User: My target is an animal isopentenyl-diphosphate Delta-isomerase, and my starting design is a 74-residue minibinder.

Target sequence: MSASALDPIQESLLKEECILVDLKDNPVGHRSKRECHEWERIEGEGLLHRAFSVFLFDSSNKLLLQQRSDAKITFPGYFTNTCCSHPLFVSGETEGELGARRAARRKLNHELGIPLEQISLEDLHFITRIHYKARSHGEWGEHEIDYIFFIQKDVVLNMNPNEVQLCR

Starting design: GNLYYKEIKEVIEILEEILEKNDYDEDVEDFLKKLLFIFKMLAAQGDDDDEDDIEEKKKYIKIFIKSLKKLLNQ

Folding the sequences together gives this model.
Amino acid sequence: MSASALDPIQESLLKEECILVDLKDNPVGHRSKRECHEWERIEGEGLLHRAFSVFLFDSSNKLLLQQRSDAKITFPGYFTNTCCSHPLFVSGETEGELGARRAARRKLNHELGIPLEQISLEDLHFITRIHYKARSHGEWGEHEIDYIFFIQKDVVLNMNPNEVQLCR
Amino acid sequence: GNLYYKEIKEVIEILEEILEKNDYDEDVEDFLKKLLFIFKMLAAQGDDDDEDDIEEKKKYIKIFIKSLKKLLNQ
């Protein structure tokens, strides 16, 4: 980003490789997180990557929301559902729904500090996939086939402040 | 619609009421509109999963309805 410096941790994450897909969620390649979120490339090359969104409810049916940290590349400071991110182009995360499920479990731990032993893969219930495209700010944006997962479970939180500034 | 259209329609109606009754900051409003978009897309989809998955999805949509009703009643 030429206008302002990126957070060093978030900038290093831009090198992660995302899974490119077509509109039917068939894998077609891979590209860096940076490239997949540059609006010029989204518009000019049609880059579309696989992603996920988690909705976590406690035993009282309350939805856990997060406020994205100000360091995030896209939608900094925004409130959103429990966790949104993407599977990586690595062994174990490239397998469609199962890969997205594994990535969701990993990111729930990374962003919210939820112990891995509290979330099994089977706790994450797939609802649907949607095609989502939105420009964030500056020259950043999102273009995703987004897997929607619901889970109901009481969990322990220990937020990663580089990723999340508030949960409620 | 699909086999759980009633539940999805209820989510949409609650979200529309929440958005209509409140002036939220842009980030919260954008989040609620994304939820509305997700459920409108789900309502427009045909049934793409087996029958067991549909009943399980209904269960979780009903949980979400309860969560939204708590927000509406704040």

How does the design sit on the target?

Reply: Its second and third helices lie across a largely hydrophobic face of the target's strands. In helix 2, binder F31 nestles among target L65, F79, T80 and N81, while binder L35 and I38 cover target F55, I130 and I148. In helix 3, binder Y60, I63 and F64 cover a patch around target F57 and F150. Between the helices, binder Q45 hydrogen bonds to target T128 and the R129 backbone.

All the structures and effects described here come from computation, not from experiment.

User: What happens with D27V and M41F in the binder?

Reply: This variant is predicted to be damaging. Binder D27 rests against target Y78, and binder M41 only grazes target I130. With valine and phenylalanine there, the binder has no reliable placement, so there are no new contacts to tell us which substitution is responsible.

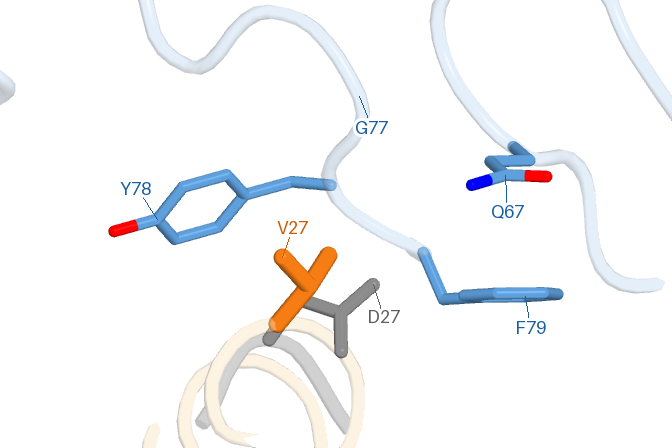
D27V near target Y78 and F79, with the old side chain gray, the new one orange and target residues blue. Each close-up shows one of several predicted models, with close polar atoms joined by dashes; the text goes by what most predictions agree on, which may be fewer bonds.

User: What about F31Y with E56I?

Reply: The pair is predicted to be tolerated, with no real gain. Binder Y31 keeps the phenylalanine's neighbors, and its hydroxyl adds a hydrogen bond to target N81. In helix 3, I56 still touches target H125 but cannot hydrogen bond to it as glutamate does. The two effects may cancel, or both may be small. The starting design remains the parent sequence.

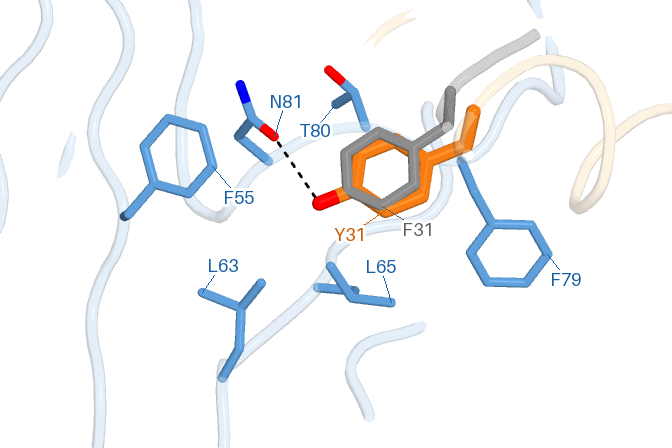
F31Y among target L65, F79, T80 and N81.

User: And E56K together with F64L?

Reply: These are predicted to be advantageous, and the variant becomes the parent sequence. Binder K56 loses the hydrogen bond to target H125 and hardly reaches it. Binder L64 touches target F57 and F150, as phenylalanine does, while binder F31 gains contacts with target F55 and L63. The smaller leucine may let the helices settle more closely, though this pair alone cannot assign the credit.

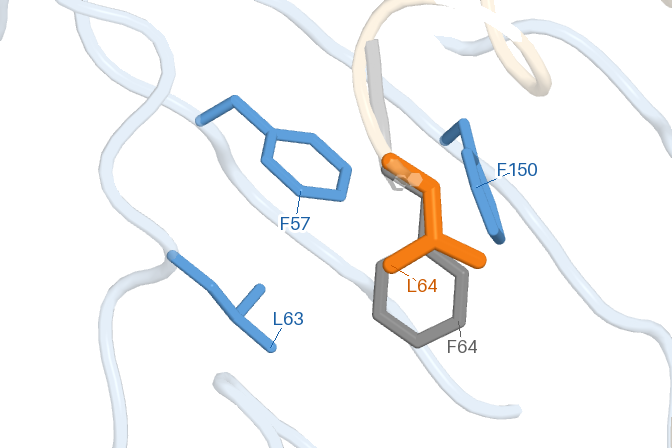
F64L beside target F57, L63 and F150.

User: How do Y60L and S67T fare?

Reply: The prediction is that they are damaging. In the parent sequence, binder Y60 hydrogen bonds to target H125 and lies against F150, I151 and Q152. Binder S67 touches target F57 and bonds to the N61 backbone. The variant has no dependable bound arrangement. Leucine's shorter reach or threonine's extra methyl could be the cause.

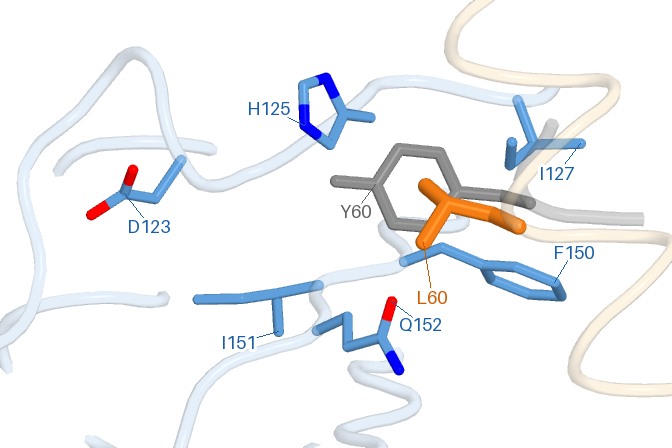
Y60L near target H125, F150, I151 and Q152.

User: What does Y4M do?

Reply: It is predicted to be advantageous and is carried forward. Binder position 4 lies in a loop near the N-terminus, where neither side chain makes a lasting contact with the target. Elsewhere, binder D25 gains a salt bridge to target R168, and binder V28 meets target F79. Any effect is presumably indirect.

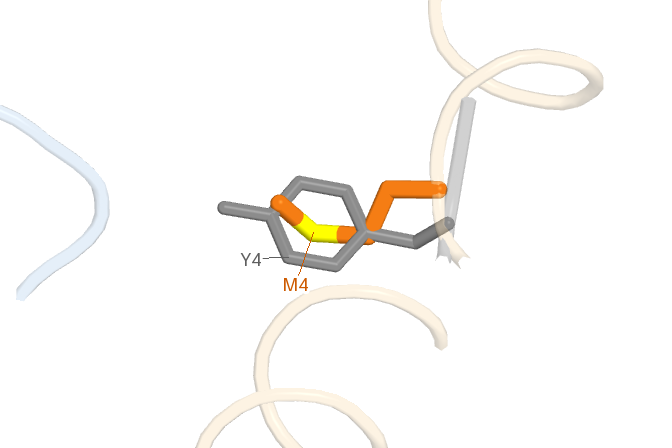
Y4M, with no target residue close enough to be drawn.

User: Suppose I make D27E and F39W.

Reply: That combination is predicted to be severely damaging. In the parent sequence, binder D27 lies against target F79, and binder F39 against target F150. Both substitutions add bulk to helix 2, and the complex can no longer be modelled with confidence. Crowding is plausible, but it cannot be traced to either site.

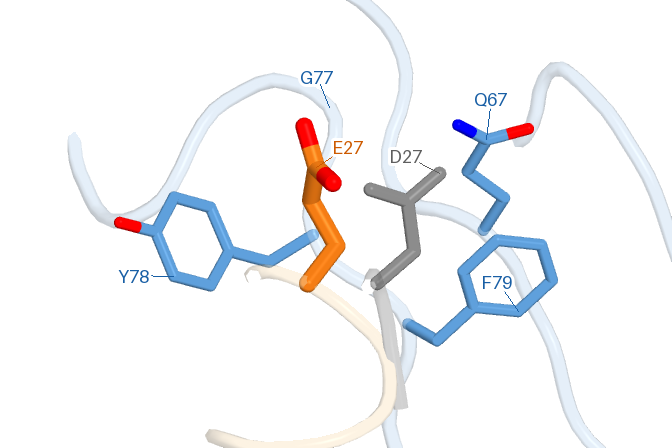
D27E near target Y78 and F79.

User: What about Q45P with Y60I?

Reply: A strongly damaging effect is predicted. Proline cannot supply the hydrogen bonds that binder Q45 makes to target T128 and the R129 backbone, and it constrains the loop. Isoleucine lacks the reach of binder Y60 and its hydroxyl for target H125. No trustworthy placement emerges, and either substitution could account for that.

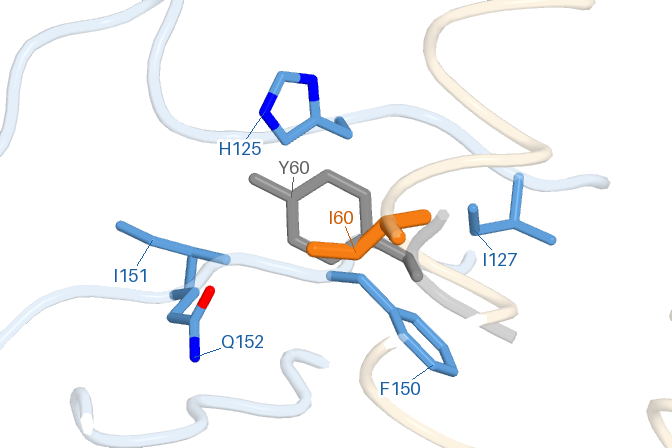
Y60I near target H125, F150, I151 and Q152.

User: And I38M by itself?

Reply: It is predicted to be tolerated, leaving the parent sequence unchanged. Binder M38 keeps isoleucine's contacts with target F55 and I148 but loses I130. Binder F37 and F39 also slip away from target I130 and F150, respectively, while binder D25 sits closer against target R168. This greasy patch seems to accept either hydrophobic shape.

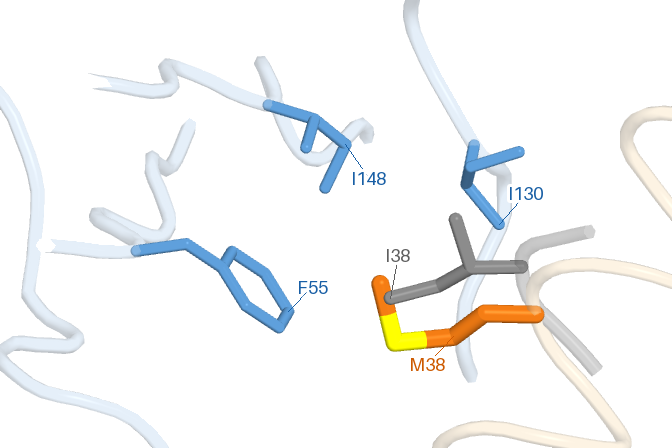
I38M beside target F55, I130 and I148.

User: How does M41L turn out?

Reply: This substitution is predicted to be highly damaging. Binder M41 now rests on target I130, and so does leucine. However, binder F37 loses its own contact with that residue, and the salt bridge from binder D25 to target R168 disappears. Leucine branches where methionine is slim and flexible, so it may nudge helix 2 out of position.

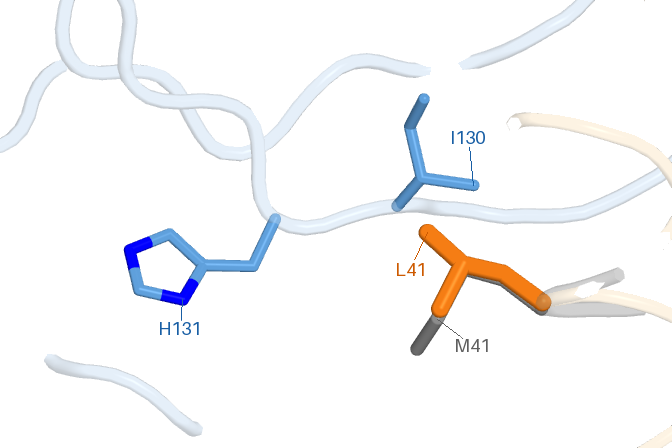
M41L beside target I130 and H131.

User: What if I restore the phenylalanine with L64F?

Reply: Going back is predicted to be damaging. Either side chain touches target F57 and F150. With phenylalanine, binder D27 gains contacts with target Y78 and the F79 backbone, but binder F31 loses target F55 and L63, and the salt bridge to target R168 breaks. This isolates position 64 and suggests that leucine helps by letting F31 seat more fully. L64 stays.

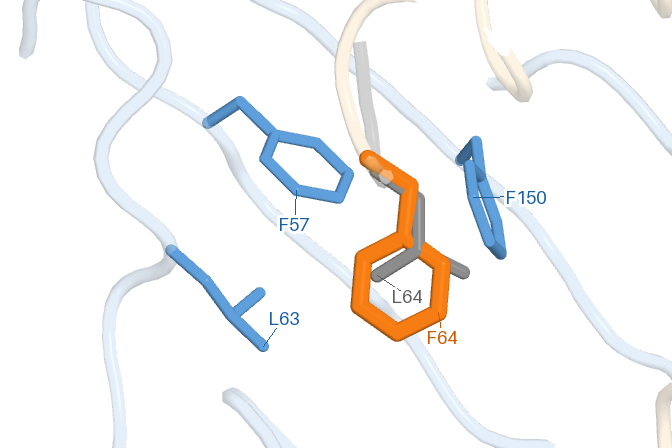
L64F beside target F57, L63 and F150.

User: What is the effect of L36K?

Reply: It is predicted to be highly advantageous, giving a new parent sequence. Binder position 36 is in helix 2, but neither leucine nor lysine contacts the target consistently, so the contacts do not explain the gain. Lysine may suit a solvent-exposed site better, or complement the binder's many acidic residues.

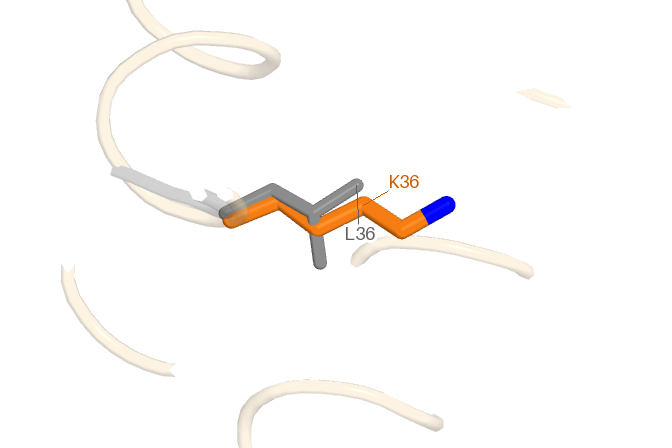
L36K, with no target residue close enough to be drawn.

User: How about L42S and K66Q?

Reply: Together they are predicted to be very damaging. Binder S42 still touches target T128, but offers much less nonpolar surface than leucine. Binder Q66 only brushes target N61, which lysine lies against. The salt bridge to target R168 is lost, and binder F39 and I63 part from target F150 and Q152, respectively. The interface appears to loosen broadly, with neither substitution singled out.

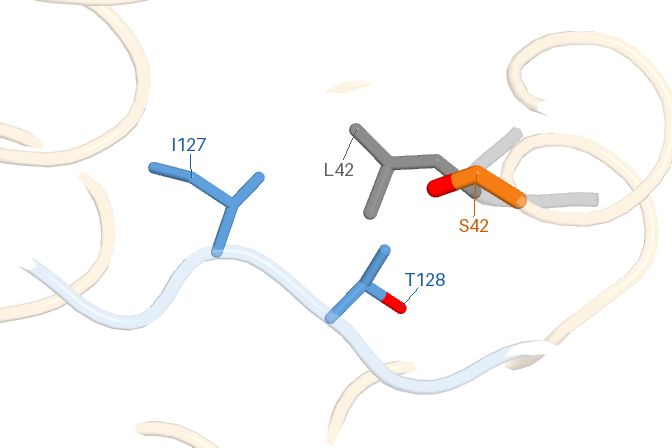
L42S beside target I127 and T128.

User: What do M41Q and K56I give?

Reply: An advantageous effect is predicted, and both enter the parent sequence. Binder Q41 keeps methionine's contact with target I130 and adds a hydrogen bond to the H131 backbone. Glutamine has a slim stem like methionine's, with an amide tip suited to a strand edge. Binder I56 rests on target H125, where lysine has no stable contact. Either or both could supply the gain.

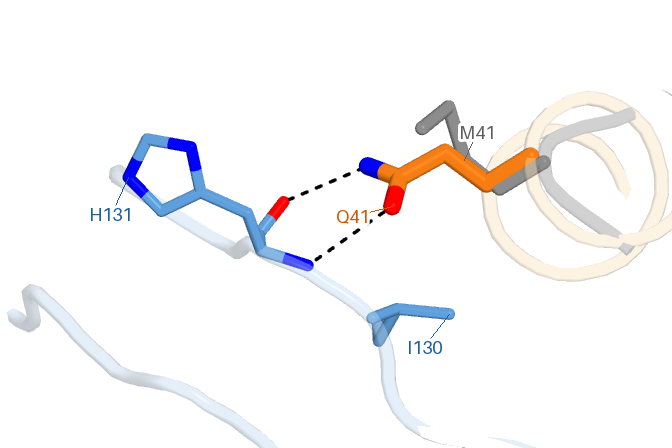
M41Q beside target I130 and H131.

User: And Y60M alone?

Reply: Methionine is predicted to be tolerated, with no advantage, so Y60 stays. Binder M60 retains contact with target H125, F150 and I151, giving up Q152 and the hydrogen bond to H125. That bond therefore looks dispensable. A long side chain may matter more, which would fit the leucine and isoleucine variants, although each of those carries a second substitution.

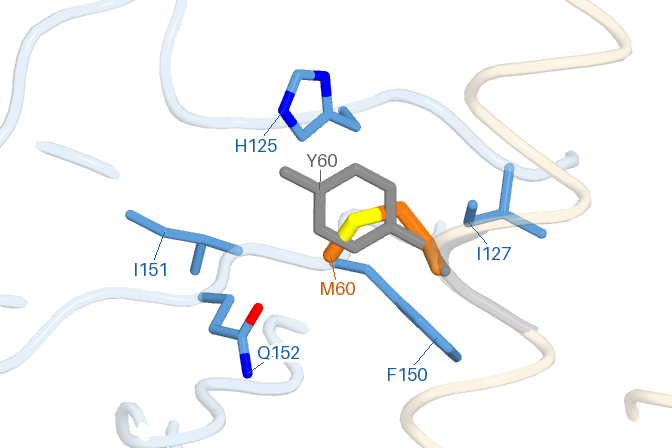
Y60M near target H125, F150, I151 and Q152.

User: What does F39W do without a partner?

Reply: On its own it is predicted to be damaging. Binder W39 still meets target F150, but binder F37 loses target I130 and binder I38 loses target I148. The larger ring may prop helix 2 away from the strands. It could thus contribute to the result with D27E, though here the binder keeps a defined placement.

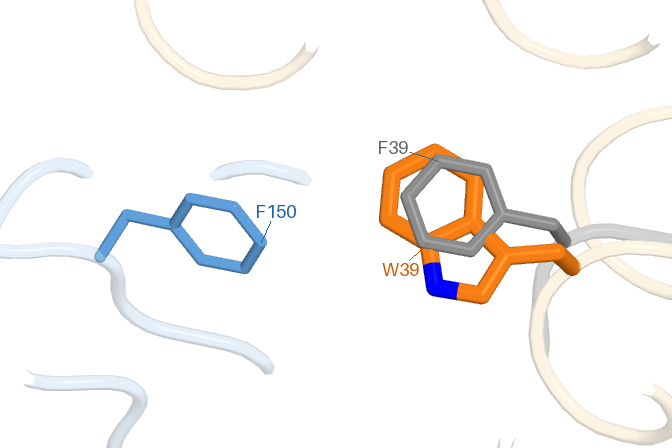
F39W beside target F150.

User: How does I63V compare?

Reply: It is predicted to be tolerated, about level with the parent sequence, which keeps I63. Binder V63 reaches the same target residues, F57, N61 and Q152, although binder Y60 loses touch with target I151. The smaller branched side chain apparently covers this spot adequately.

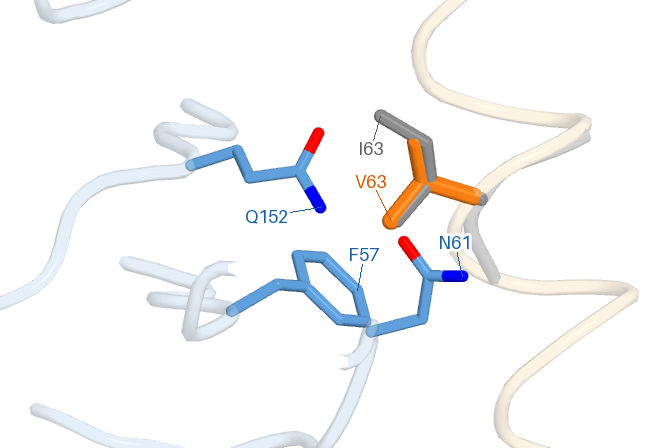
I63V among target F57, N61 and Q152.

User: What about D27I with I63W?

Reply: This variant is predicted to be severely damaging. Binder D27 normally touches target F79, and binder I63 fits among target F57, N61 and Q152. With both replaced, the binder's position becomes uncertain. Tryptophan may be too large for its site, but every variant that alters D27 also loses a reliable placement, so both are suspect.

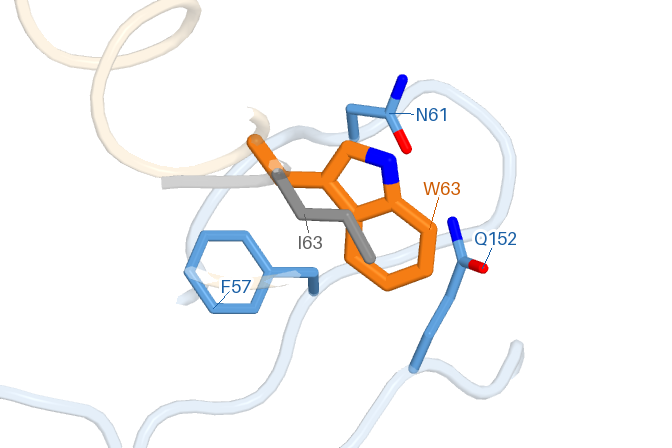
I63W among target F57, N61 and Q152.

User: And F39W combined with I63V?

Reply: Here the predicted effect is damaging. Binder W39 keeps target F150, and binder V63 keeps target F57, N61 and Q152, but binder F37 again loses target I130. Since I63V alone is tolerated and F39W alone is damaging, tryptophan is the likely cause, and trimming position 63 does not compensate.

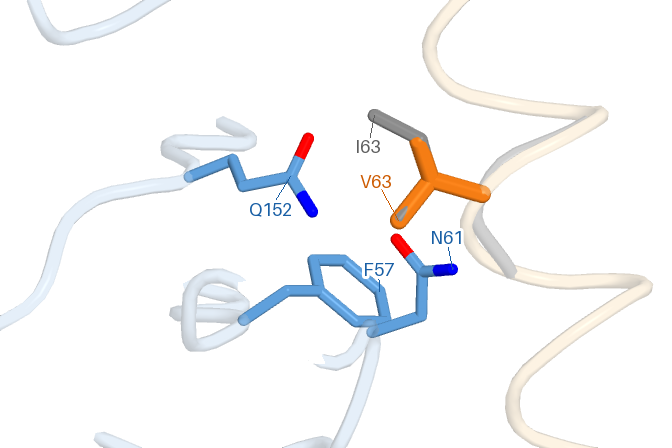
I63V near target F57, N61 and Q152, in the variant that also carries F39W.

User: Which design comes out best overall, and what does this target want?

Reply: The best carries Y4M, L36K, M41Q, E56I and F64L relative to the start. It is predicted to be far better than the starting design, with a confidently modelled interface.

Final design: GNLMYKEIKEVIEILEEILEKNDYDEDVEDFLKKLKFIFKQLAAQGDDDDEDDIEIKKKYIKILIKSLKKLLNQ

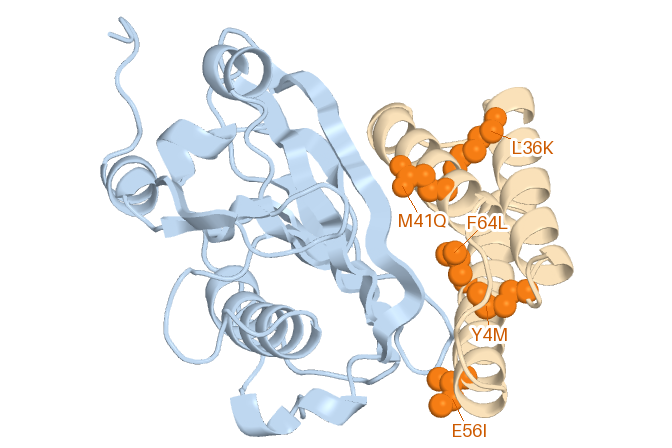
The whole final complex, with the target pale blue, the binder pale orange and side chains that differ from the start as orange spheres.

The predictions favor closely fitted hydrophobic side chains over the target's strands. In helix 2, binder F31, L35 and I38 cover the area around target F55, L65 and I148, binder F37 and L42 meet target I130 and T128, and binder F39 meets target F150. Position 38 also accepts methionine. In helix 3, the patch around target F57 and F150 suits a long tyrosine or methionine at binder position 60, isoleucine or valine at 63, and leucine at 64.

Around that core, the favored design has binder Q41, Q45 and K57 hydrogen bonding to the backbone of the target strand from I127 to H131. Binder I56 rests on target H125, and binder D25 pairs with target R168. Away from the interface, binder M4 and especially K36 are favored, for reasons the contacts leave open.

The predictions argue against extra bulk from tryptophan at binder position 39 or phenylalanine at 64, and against leucine at 41. Replacing binder D27 also looks risky, as do M41F, L42S, Q45P, Y60L, Y60I, I63W, K66Q and S67T, although these are seen only in pairs and none can be blamed individually.